User: What is the target, and where does the binder sit?

Model: The target is HI_0431, an uncharacterized protein from Haemophilus influenzae. The site combines helices bearing hydrophobic and acidic side chains with a loop near the C-terminus.

User: My binder is a nanobody, numbered sequentially rather than by an antibody scheme.

Target: MRNPIHKRLENLESWQHLTFMAALCERMAPNFKLFCQMNELSAETKTYQNILNLVWEYLTVKDVKINFENQLEKLETIIPDVNDYDSFGVVPALDACQALAEILHAIIAGETLEKAVEISLISLGTIRVLLETETGRDWSESKLKENEDIQTELDVQWQVYRLLKECEKRDIELILALKNEIRTEGISNIGIEFHQ

Starting nanobody: AVQLQASGGGFVQPGGSLRLSCAASGFTSSPQVMGWFRQAPGKEREFVSYIVRYDGSTYYEDSVKGRFTISRDNSKNTVYLQMNSLRAEDTATYYCAAAPHYSIEGLRIDYWGQGTQVTVSS

Modelled complex:
Amino acid sequence: MRNPIHKRLENLESWQHLTFMAALCERMAPNFKLFCQMNELSAETKTYQNILNLVWEYLTVKDVKINFENQLEKLETIIPDVNDYDSFGVVPALDACQALAEILHAIIAGETLEKAVEISLISLGTIRVLLETETGRDWSESKLKENEDIQTELDVQWQVYRLLKECEKRDIELILALKNEIRTEGISNIGIEFHQ
Amino acid sequence: AVQLQASGGGFVQPGGSLRLSCAASGFTSSPQVMGWFRQAPGKEREFVSYIVRYDGSTYYEDSVKGRFTISRDNSKNTVYLQMNSLRAEDTATYYCAAAPHYSIEGLRIDYWGQGTQVTVSS
């Protein structure tokens, strides 16, 4: 099924796709950080945060040289194995890692549209799995579209899109402001709060 | 407007049981944390129990562990506290509490109900 944001992202350029992806990764970061705190994984939290900071640096610092293939290898060492954990919390943590991996792949390969759509779907998918786990039932697409948690996340994604669409050129002040706003709010797609 | 409607309090003898209910309404999204605090006359409001939407985790104050059980019905946005083996020191006003977000920095309650009285006396 086509992602609702897909058509809108088609009208944006690569820097806008990457900024959209970085915003959603930043929004999902509390899910990984909470999981790590609950499991005493402080080194993994630092690795995750450093990689995400490098993504933002790539978007905001002119002519920066970052080895993202090396960063992807580091990320792979911290992805949780769902079979090692009994708690639901490993699911949104894994999704946060998957989103971060997708933006790294997008930078390496230059395929930004499809990866932006994928990260949007990952964010919505975390909410879907939470709802299905809570109710013990599968949720149809029509029920998902009516769900308040899903609608809230769609609104956030559309607000990020609208902000980016109004820019004619790469605007580093805008990118930094977006990063800072999301970090200051520190609330994830499933309502996990973490402040820097 | 957010409302937390608590019910189920009453008078009971030591060793008895009560079940408290709290229905939440007016939230944009289901709150991540729902729970119970209590306040005895002349004392500070104290934590009793809470349950997290995110992973279903439950937390209890030490003096109620094994006697109280918290549960949640997300379809009704309702939290329950089953109180067994009640003691005189459980006498208090019990307040339903909710937070929209779950914080790793600690429990922060944003919304409070009116409270329901629990009296345990022989």

How should I read the comparisons?

Model: Each trial is compared with the parent sequence, the best design so far. All structures and outcomes here are computed predictions, unverified by experiment.

User: What does changing Ile104 to Ser in CDR3 do?

Model: Ile104 rests against target Leu34 and Gln37. Predicted binding is essentially unchanged, so the parent sequence stays. Serine instead meets target Phe194 and forms a backbone hydrogen bond with Glu193, which may offset the lost packing.

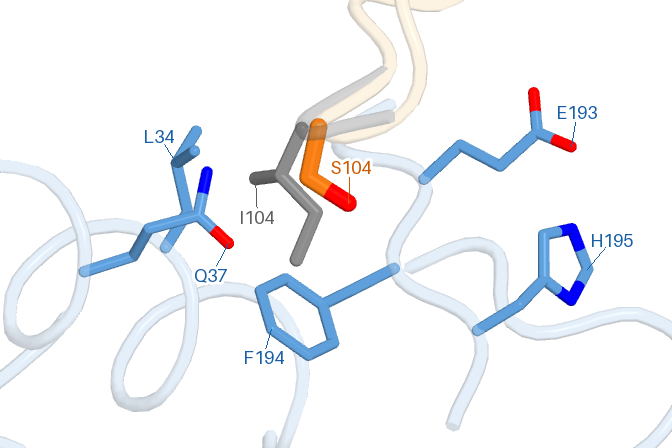
Ile104 to Ser, with the old side chain gray, the new one orange, and target residues including Leu34, Gln37, Glu193 and Phe194 blue. Dashes in these pictures mark polar contacts in a single prediction; the text follows the consensus of the predictions, so the two can differ.

User: And Gln32 to Val, in CDR1?

Model: Gln32 hydrogen-bonds to the backbone of target Ile190 and touches Gly191. Predicted affinity falls, and the change is dropped. The nanobody has no reliable placement, so valine may be a poor partner for that polar backbone.

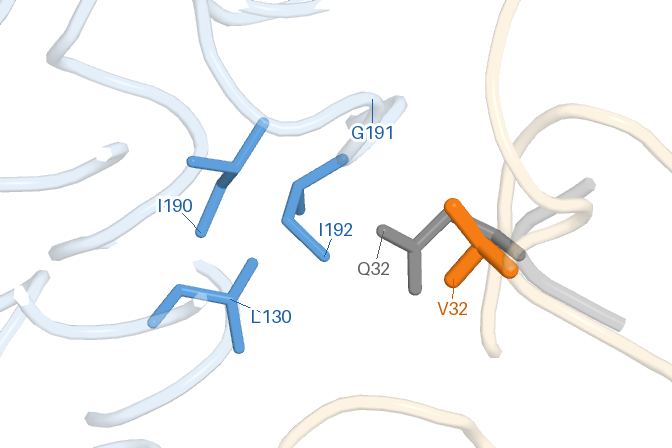
Gln32 to Val, near target Ile190 and Gly191.

User: What about His101 to Tyr in CDR3?

Model: His101 lies against target Ile187 and Gly191. Predicted affinity holds steady, and histidine stays. Tyrosine covers the same residues, suggesting that either ring fits.

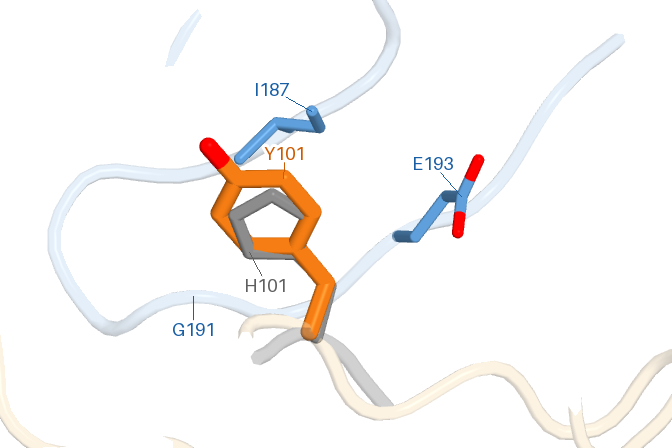
His101 to Tyr, beside target Ile187, Gly191 and Glu193.

User: How does Tyr59 to Met in CDR2 fare?

Model: Tyr59 has no lasting contact with the target. Predicted binding is unchanged, and tyrosine remains. Methionine finds no partner either, so this position probably lies outside the interface.

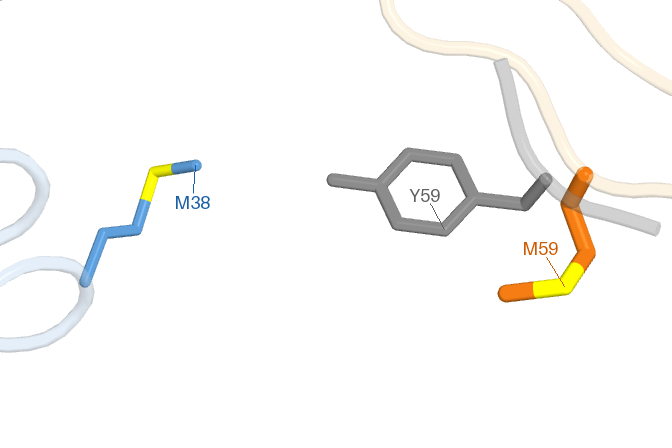
Tyr59 to Met, with target Met38.

User: What if the change is Gln32 to Asn?

Model: Gln32 engages target Ile190 and Gly191. Predicted affinity is about the same, and glutamine is retained. The shorter amide keeps the Gly191 contact without the hydrogen bond, so polarity may matter more than that particular bond.

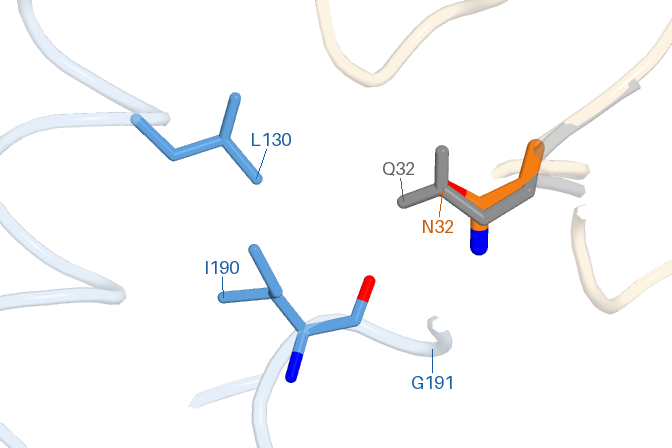
Gln32 to Asn, near target Ile190 and Gly191.

User: And Tyr54 to Phe, in CDR2?

Model: Tyr54 sits among target Leu34, Gly89, Pro92, Ile190 and Ile192. Predicted affinity rises slightly, making this the parent sequence. Phenylalanine keeps those neighbours except Pro92, and such nonpolar surroundings plausibly favor a ring without a hydroxyl.

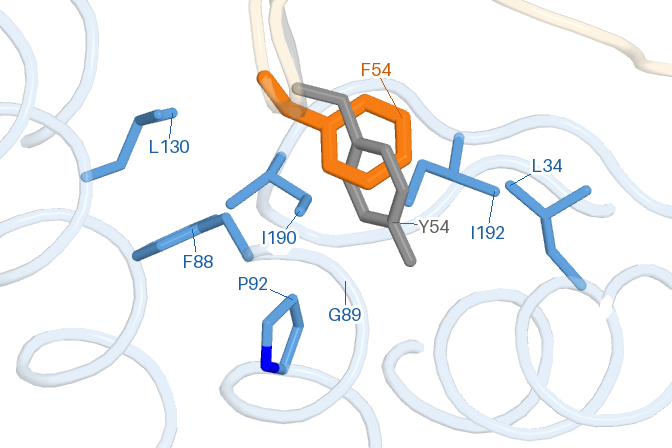
Tyr54 to Phe, among target Leu34, Gly89, Pro92, Ile190 and Ile192.

User: What happens with Ile104 to Leu?

Model: Ile104 now touches only target Leu34. The variant is a poorer predicted binder and is set aside. Leucine adds target Gln37, but binder Phe54 loses target Ile190 and binder Ser103 loses target Glu193. Its different branching may shift the neighbouring loops.

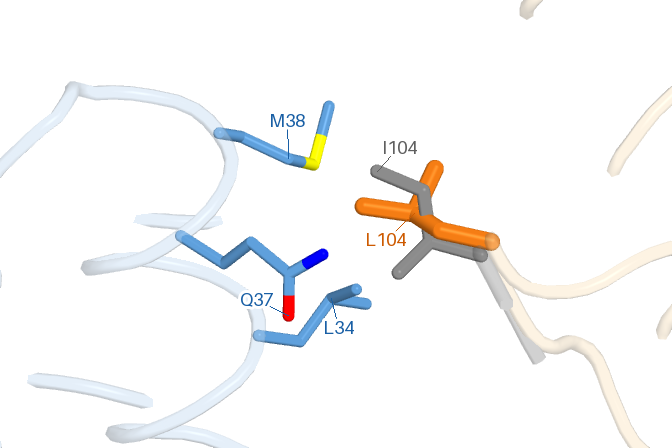
Ile104 to Leu, beside target Leu34, Gln37 and Met38.

User: Suppose Ile104 to Leu comes with Ser103 to Asn?

Model: These CDR3 residues touch target Leu34 and Glu193, respectively. Predicted binding is reduced, and neither change is kept. Asparagine holds Glu193 while leucine again adds target Gln37. Given its result alone, leucine is the likelier cause.

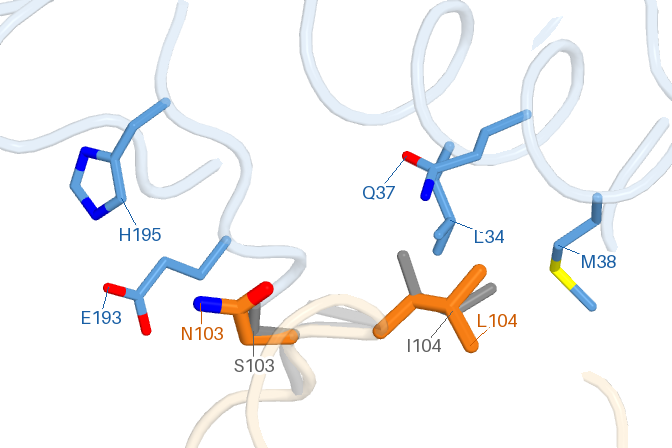
Ile104 to Leu and Ser103 to Asn, with target Leu34, Gln37 and Glu193.

User: How about Asp55 to Ile, His101 to Tyr and Ser103 to Asn together?

Model: Asp55, in CDR2, only grazes target Met38, Ser87 and Phe88. His101 contacts target Ile187 and Gly191, and Ser103 meets target Glu193. Predicted affinity increases greatly, and all three changes enter the parent sequence.

Ile55 nestles against target Leu34 and Met38, Tyr101 joins Asn103 on target Glu193, and binder Phe54 trades target Leu34, Gly89 and Ile192 for Leu131. Replacing a charge beside a hydrophobic patch is a plausible benefit, but this trial cannot separate the contributions.

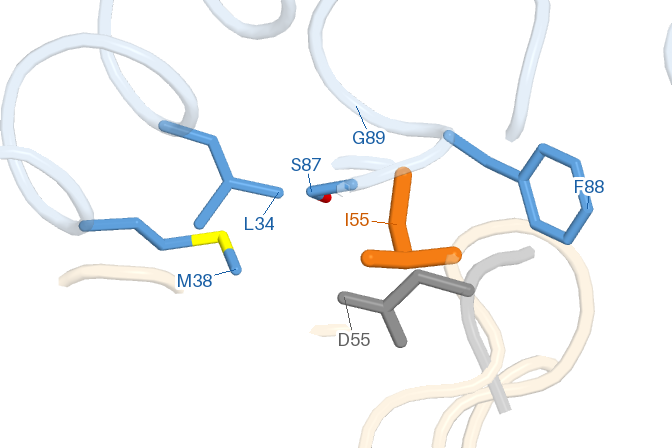
Asp55 to Ile, near target Leu34, Met38, Ser87 and Phe88.

User: What do Thr28 to Tyr, Pro100 to Lys and Ile104 to Leu do?

Model: Thr28 in CDR1 brushes target Glu148, and Pro100 in CDR3 has no stable partner. Ile104 now contacts target Lys33, Leu34 and Phe194, with its backbone bonding to Gln37 and Glu193. Predicted affinity falls sharply, and the set is discarded.

Tyr28 reaches target Glu148, Lys100 stays unengaged, and Leu104 touches target Leu34, Gln37 and Met38 without those hydrogen bonds. Leucine's shape and the loss of proline's rigidity could both disturb CDR3.

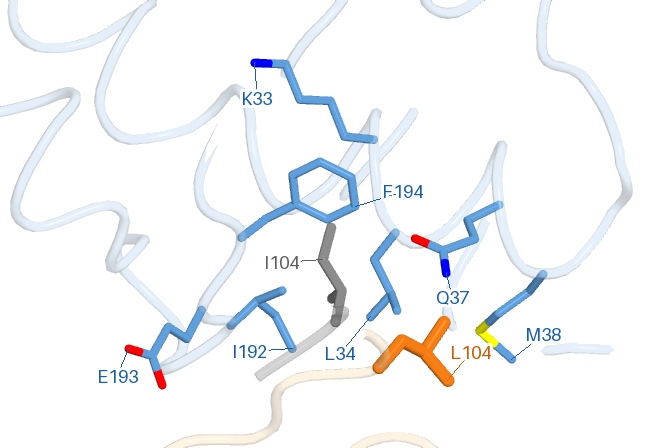
Ile104 to Leu, among target Lys33, Leu34, Gln37, Met38 and Phe194.

User: And Thr28 to His?

Model: Thr28 only skims target Glu148. The result is a slightly better predicted binder and becomes the parent sequence. Histidine settles against Glu148, probably because its ring reaches farther.

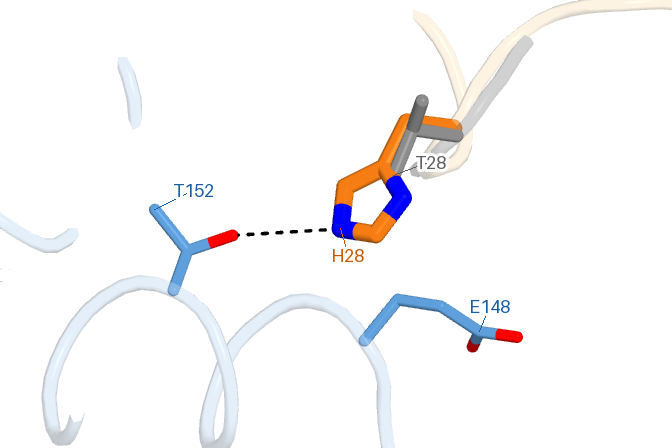
Thr28 to His, beside target Glu148 and Thr152.

User: What follows from Ile55 to Asp, Glu105 to Arg and Ile109 to Phe?

Model: Ile55 touches target Met38 and Gly89. In CDR3, Glu105 meets target Phe194 and bonds to the His195 backbone, while binder Ile109 has no persistent contact. Predicted binding is greatly reduced, so the parent sequence stands.

Asp55 hardly reaches the target, Arg105 bonds to target Gln37 instead, and Phe109 remains unengaged. Binder Phe54 also loses target Leu130, Leu131 and Ile190. Weakened hydrophobic packing may explain this, though no change is isolated.

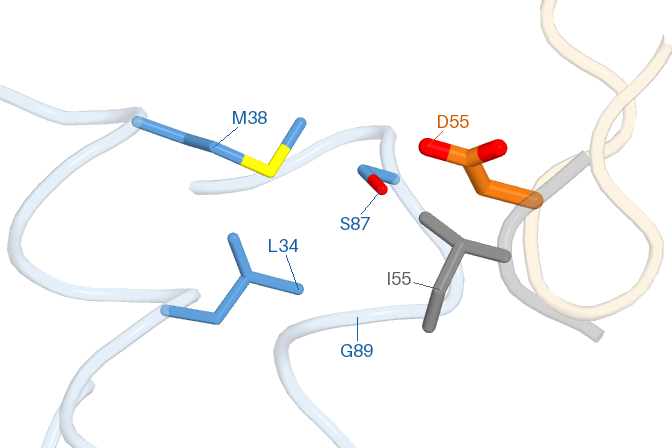
Ile55 to Asp, near target Met38, Ser87 and Gly89.

User: What about Gln32 to Tyr, Phe54 to Trp and Ile104 to Thr?

Model: Gln32 bonds to target Ile190, Phe54 lies on target Leu130, Leu131 and Ile190, and Ile104 bridges the target's Leu34 helix and Phe194 loop. This is a far poorer predicted binder and is not kept. No dependable binding arrangement emerges. The larger rings may crowd the interface, but the cause is unresolved.

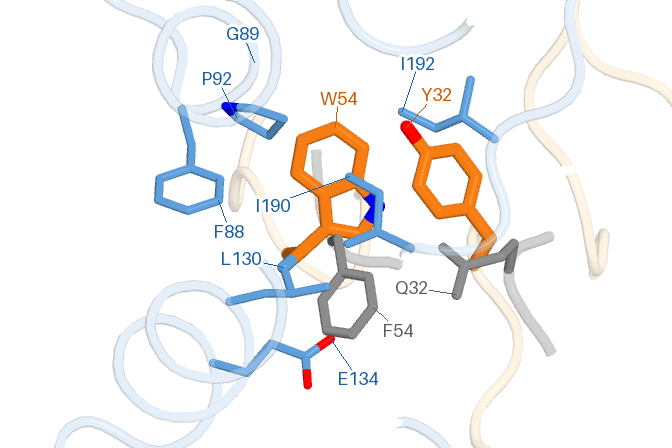
Phe54 to Trp and Gln32 to Tyr, with target Leu130, Ile190 and Ile192.

User: How does Gln32 to Leu compare?

Model: Gln32 still sits against target Ile190 and Gly191. Predicted affinity decreases steeply, so glutamine stays. As with valine, the nanobody cannot be placed reliably, which suggests that this spot needs a polar side chain.

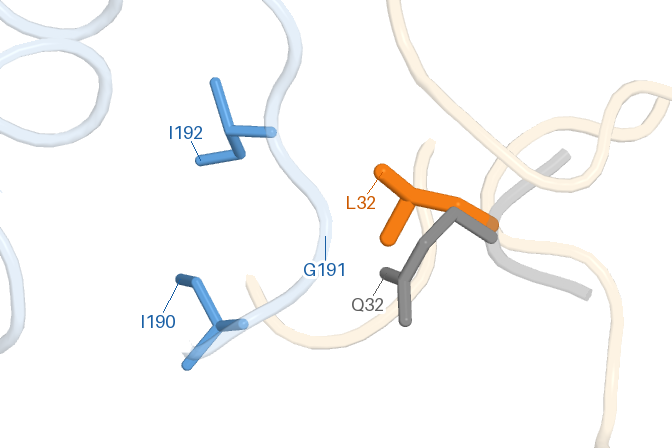
Gln32 to Leu, beside target Ile190, Gly191 and Ile192.

User: And His28 to Thr with Phe54 to Tyr?

Model: His28 touches target Glu148, and Phe54 touches target Leu130, Leu131 and Ile190. Predicted binding is reduced, and both changes are dropped. Those contacts persist, and Tyr54 even hydrogen-bonds to target Asp149, but binder Glu105 loses its bond to target His195. Both changes undo earlier slight gains, and the new bond may not repay the cost of burying a hydroxyl.

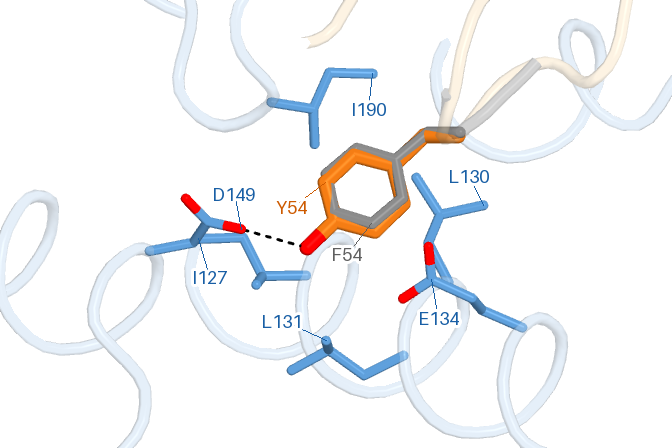
Phe54 to Tyr, among target Leu130, Leu131, Asp149 and Ile190.

User: What does Tyr101 to Phe do?

Model: Tyr101 covers target Ile187, Gly191 and Glu193. Predicted affinity decreases, and tyrosine is retained. Phenylalanine loses Glu193, and binder Arg108 loses its salt bridge to that residue. A ring with a polar group, as in tyrosine or histidine, may better suit this charged edge.

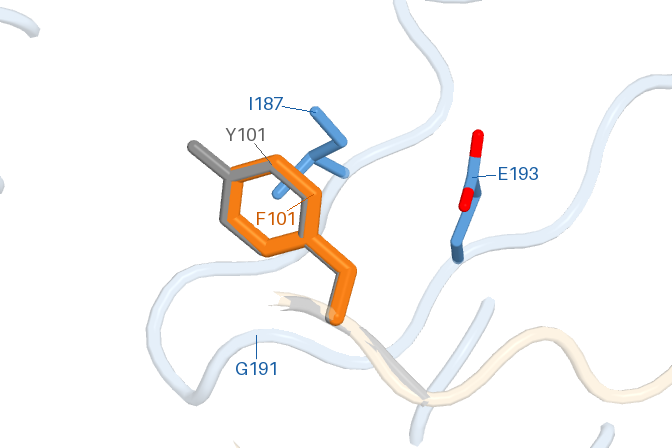
Tyr101 to Phe, beside target Ile187, Gly191 and Glu193.

User: And Asn103 to His?

Model: Asn103 leans on target Glu193. Histidine gives a poorer predicted binder and is not adopted. It keeps that contact, but binder Arg108 and Glu105 lose their links to target Glu193 and His195, respectively. The bulkier ring may displace them.

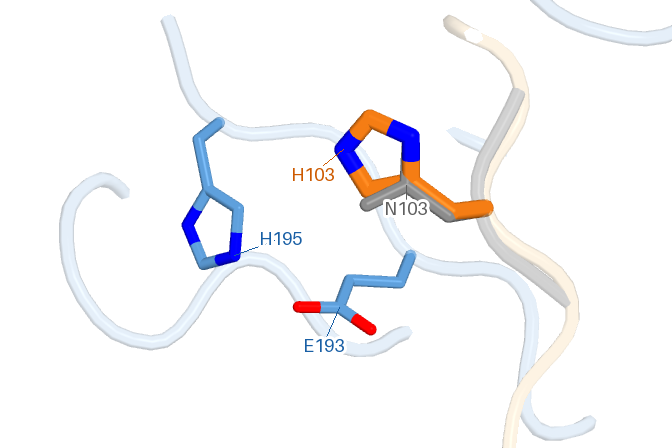
Asn103 to His, near target Glu193 and His195.

User: What about His28 to Tyr with Ser57 to Leu?

Model: His28 rests on target Glu148, while Ser57 in CDR2 has no regular partner. Predicted binding is slightly improved, and both changes are kept. Tyr28 maintains the Glu148 contact, and Leu57 takes over target Met38 from binder Ile55. Wider hydrophobic coverage may help, though neither change is tested alone.

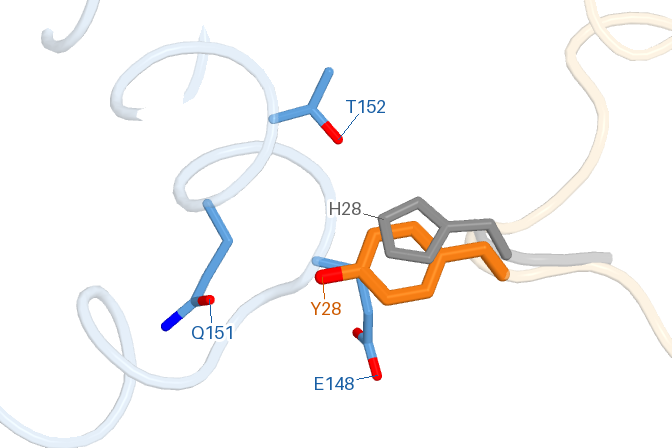
His28 to Tyr, beside target Glu148, Gln151 and Thr152.

User: Which design is best overall?

Model: It carries Thr28 to Tyr, Tyr54 to Phe, Asp55 to Ile, Ser57 to Leu, His101 to Tyr and Ser103 to Asn. It is a far better predicted binder than the start, with a confidently modelled interface.

Final nanobody: AVQLQASGGGFVQPGGSLRLSCAASGFYSSPQVMGWFRQAPGKEREFVSYIVRFIGLTYYEDSVKGRFTISRDNSKNTVYLQMNSLRAEDTATYYCAAAPYYNIEGLRIDYWGQGTQVTVSS

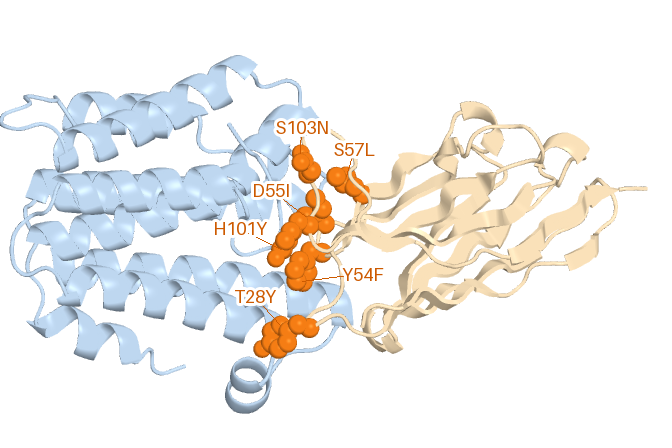
The final complex, with the target pale blue, the binder pale orange and side chains that differ from the start as orange spheres.

User: What does this target want from a binder?

Model: The predictions favor a hydrophobic CDR2, with Phe54 on target Leu130, Leu131 and Ile190, Ile55 on target Leu34, and Leu57 on target Met38. Beside them, binder Arg53 forms salt bridges with target Glu134 and Asp149.

In CDR3, they favor Tyr102 and Ile104 pairing backbone to backbone with the target loop at Gly191 and Glu193, a ring with a polar group at 101, and a compact polar residue at 103. Binder Glu105 and Arg108 add polar links to that loop. In CDR1, they favor an amide at 32 and, mildly, a ring at 28.

They argue against hydrophobic residues at binder position 32, a hydroxyl on the ring at 54, phenylalanine at 101, histidine at 103 and leucine at 104. Aspartate at 55 also looks unfavorable, although that evidence comes only from combined changes.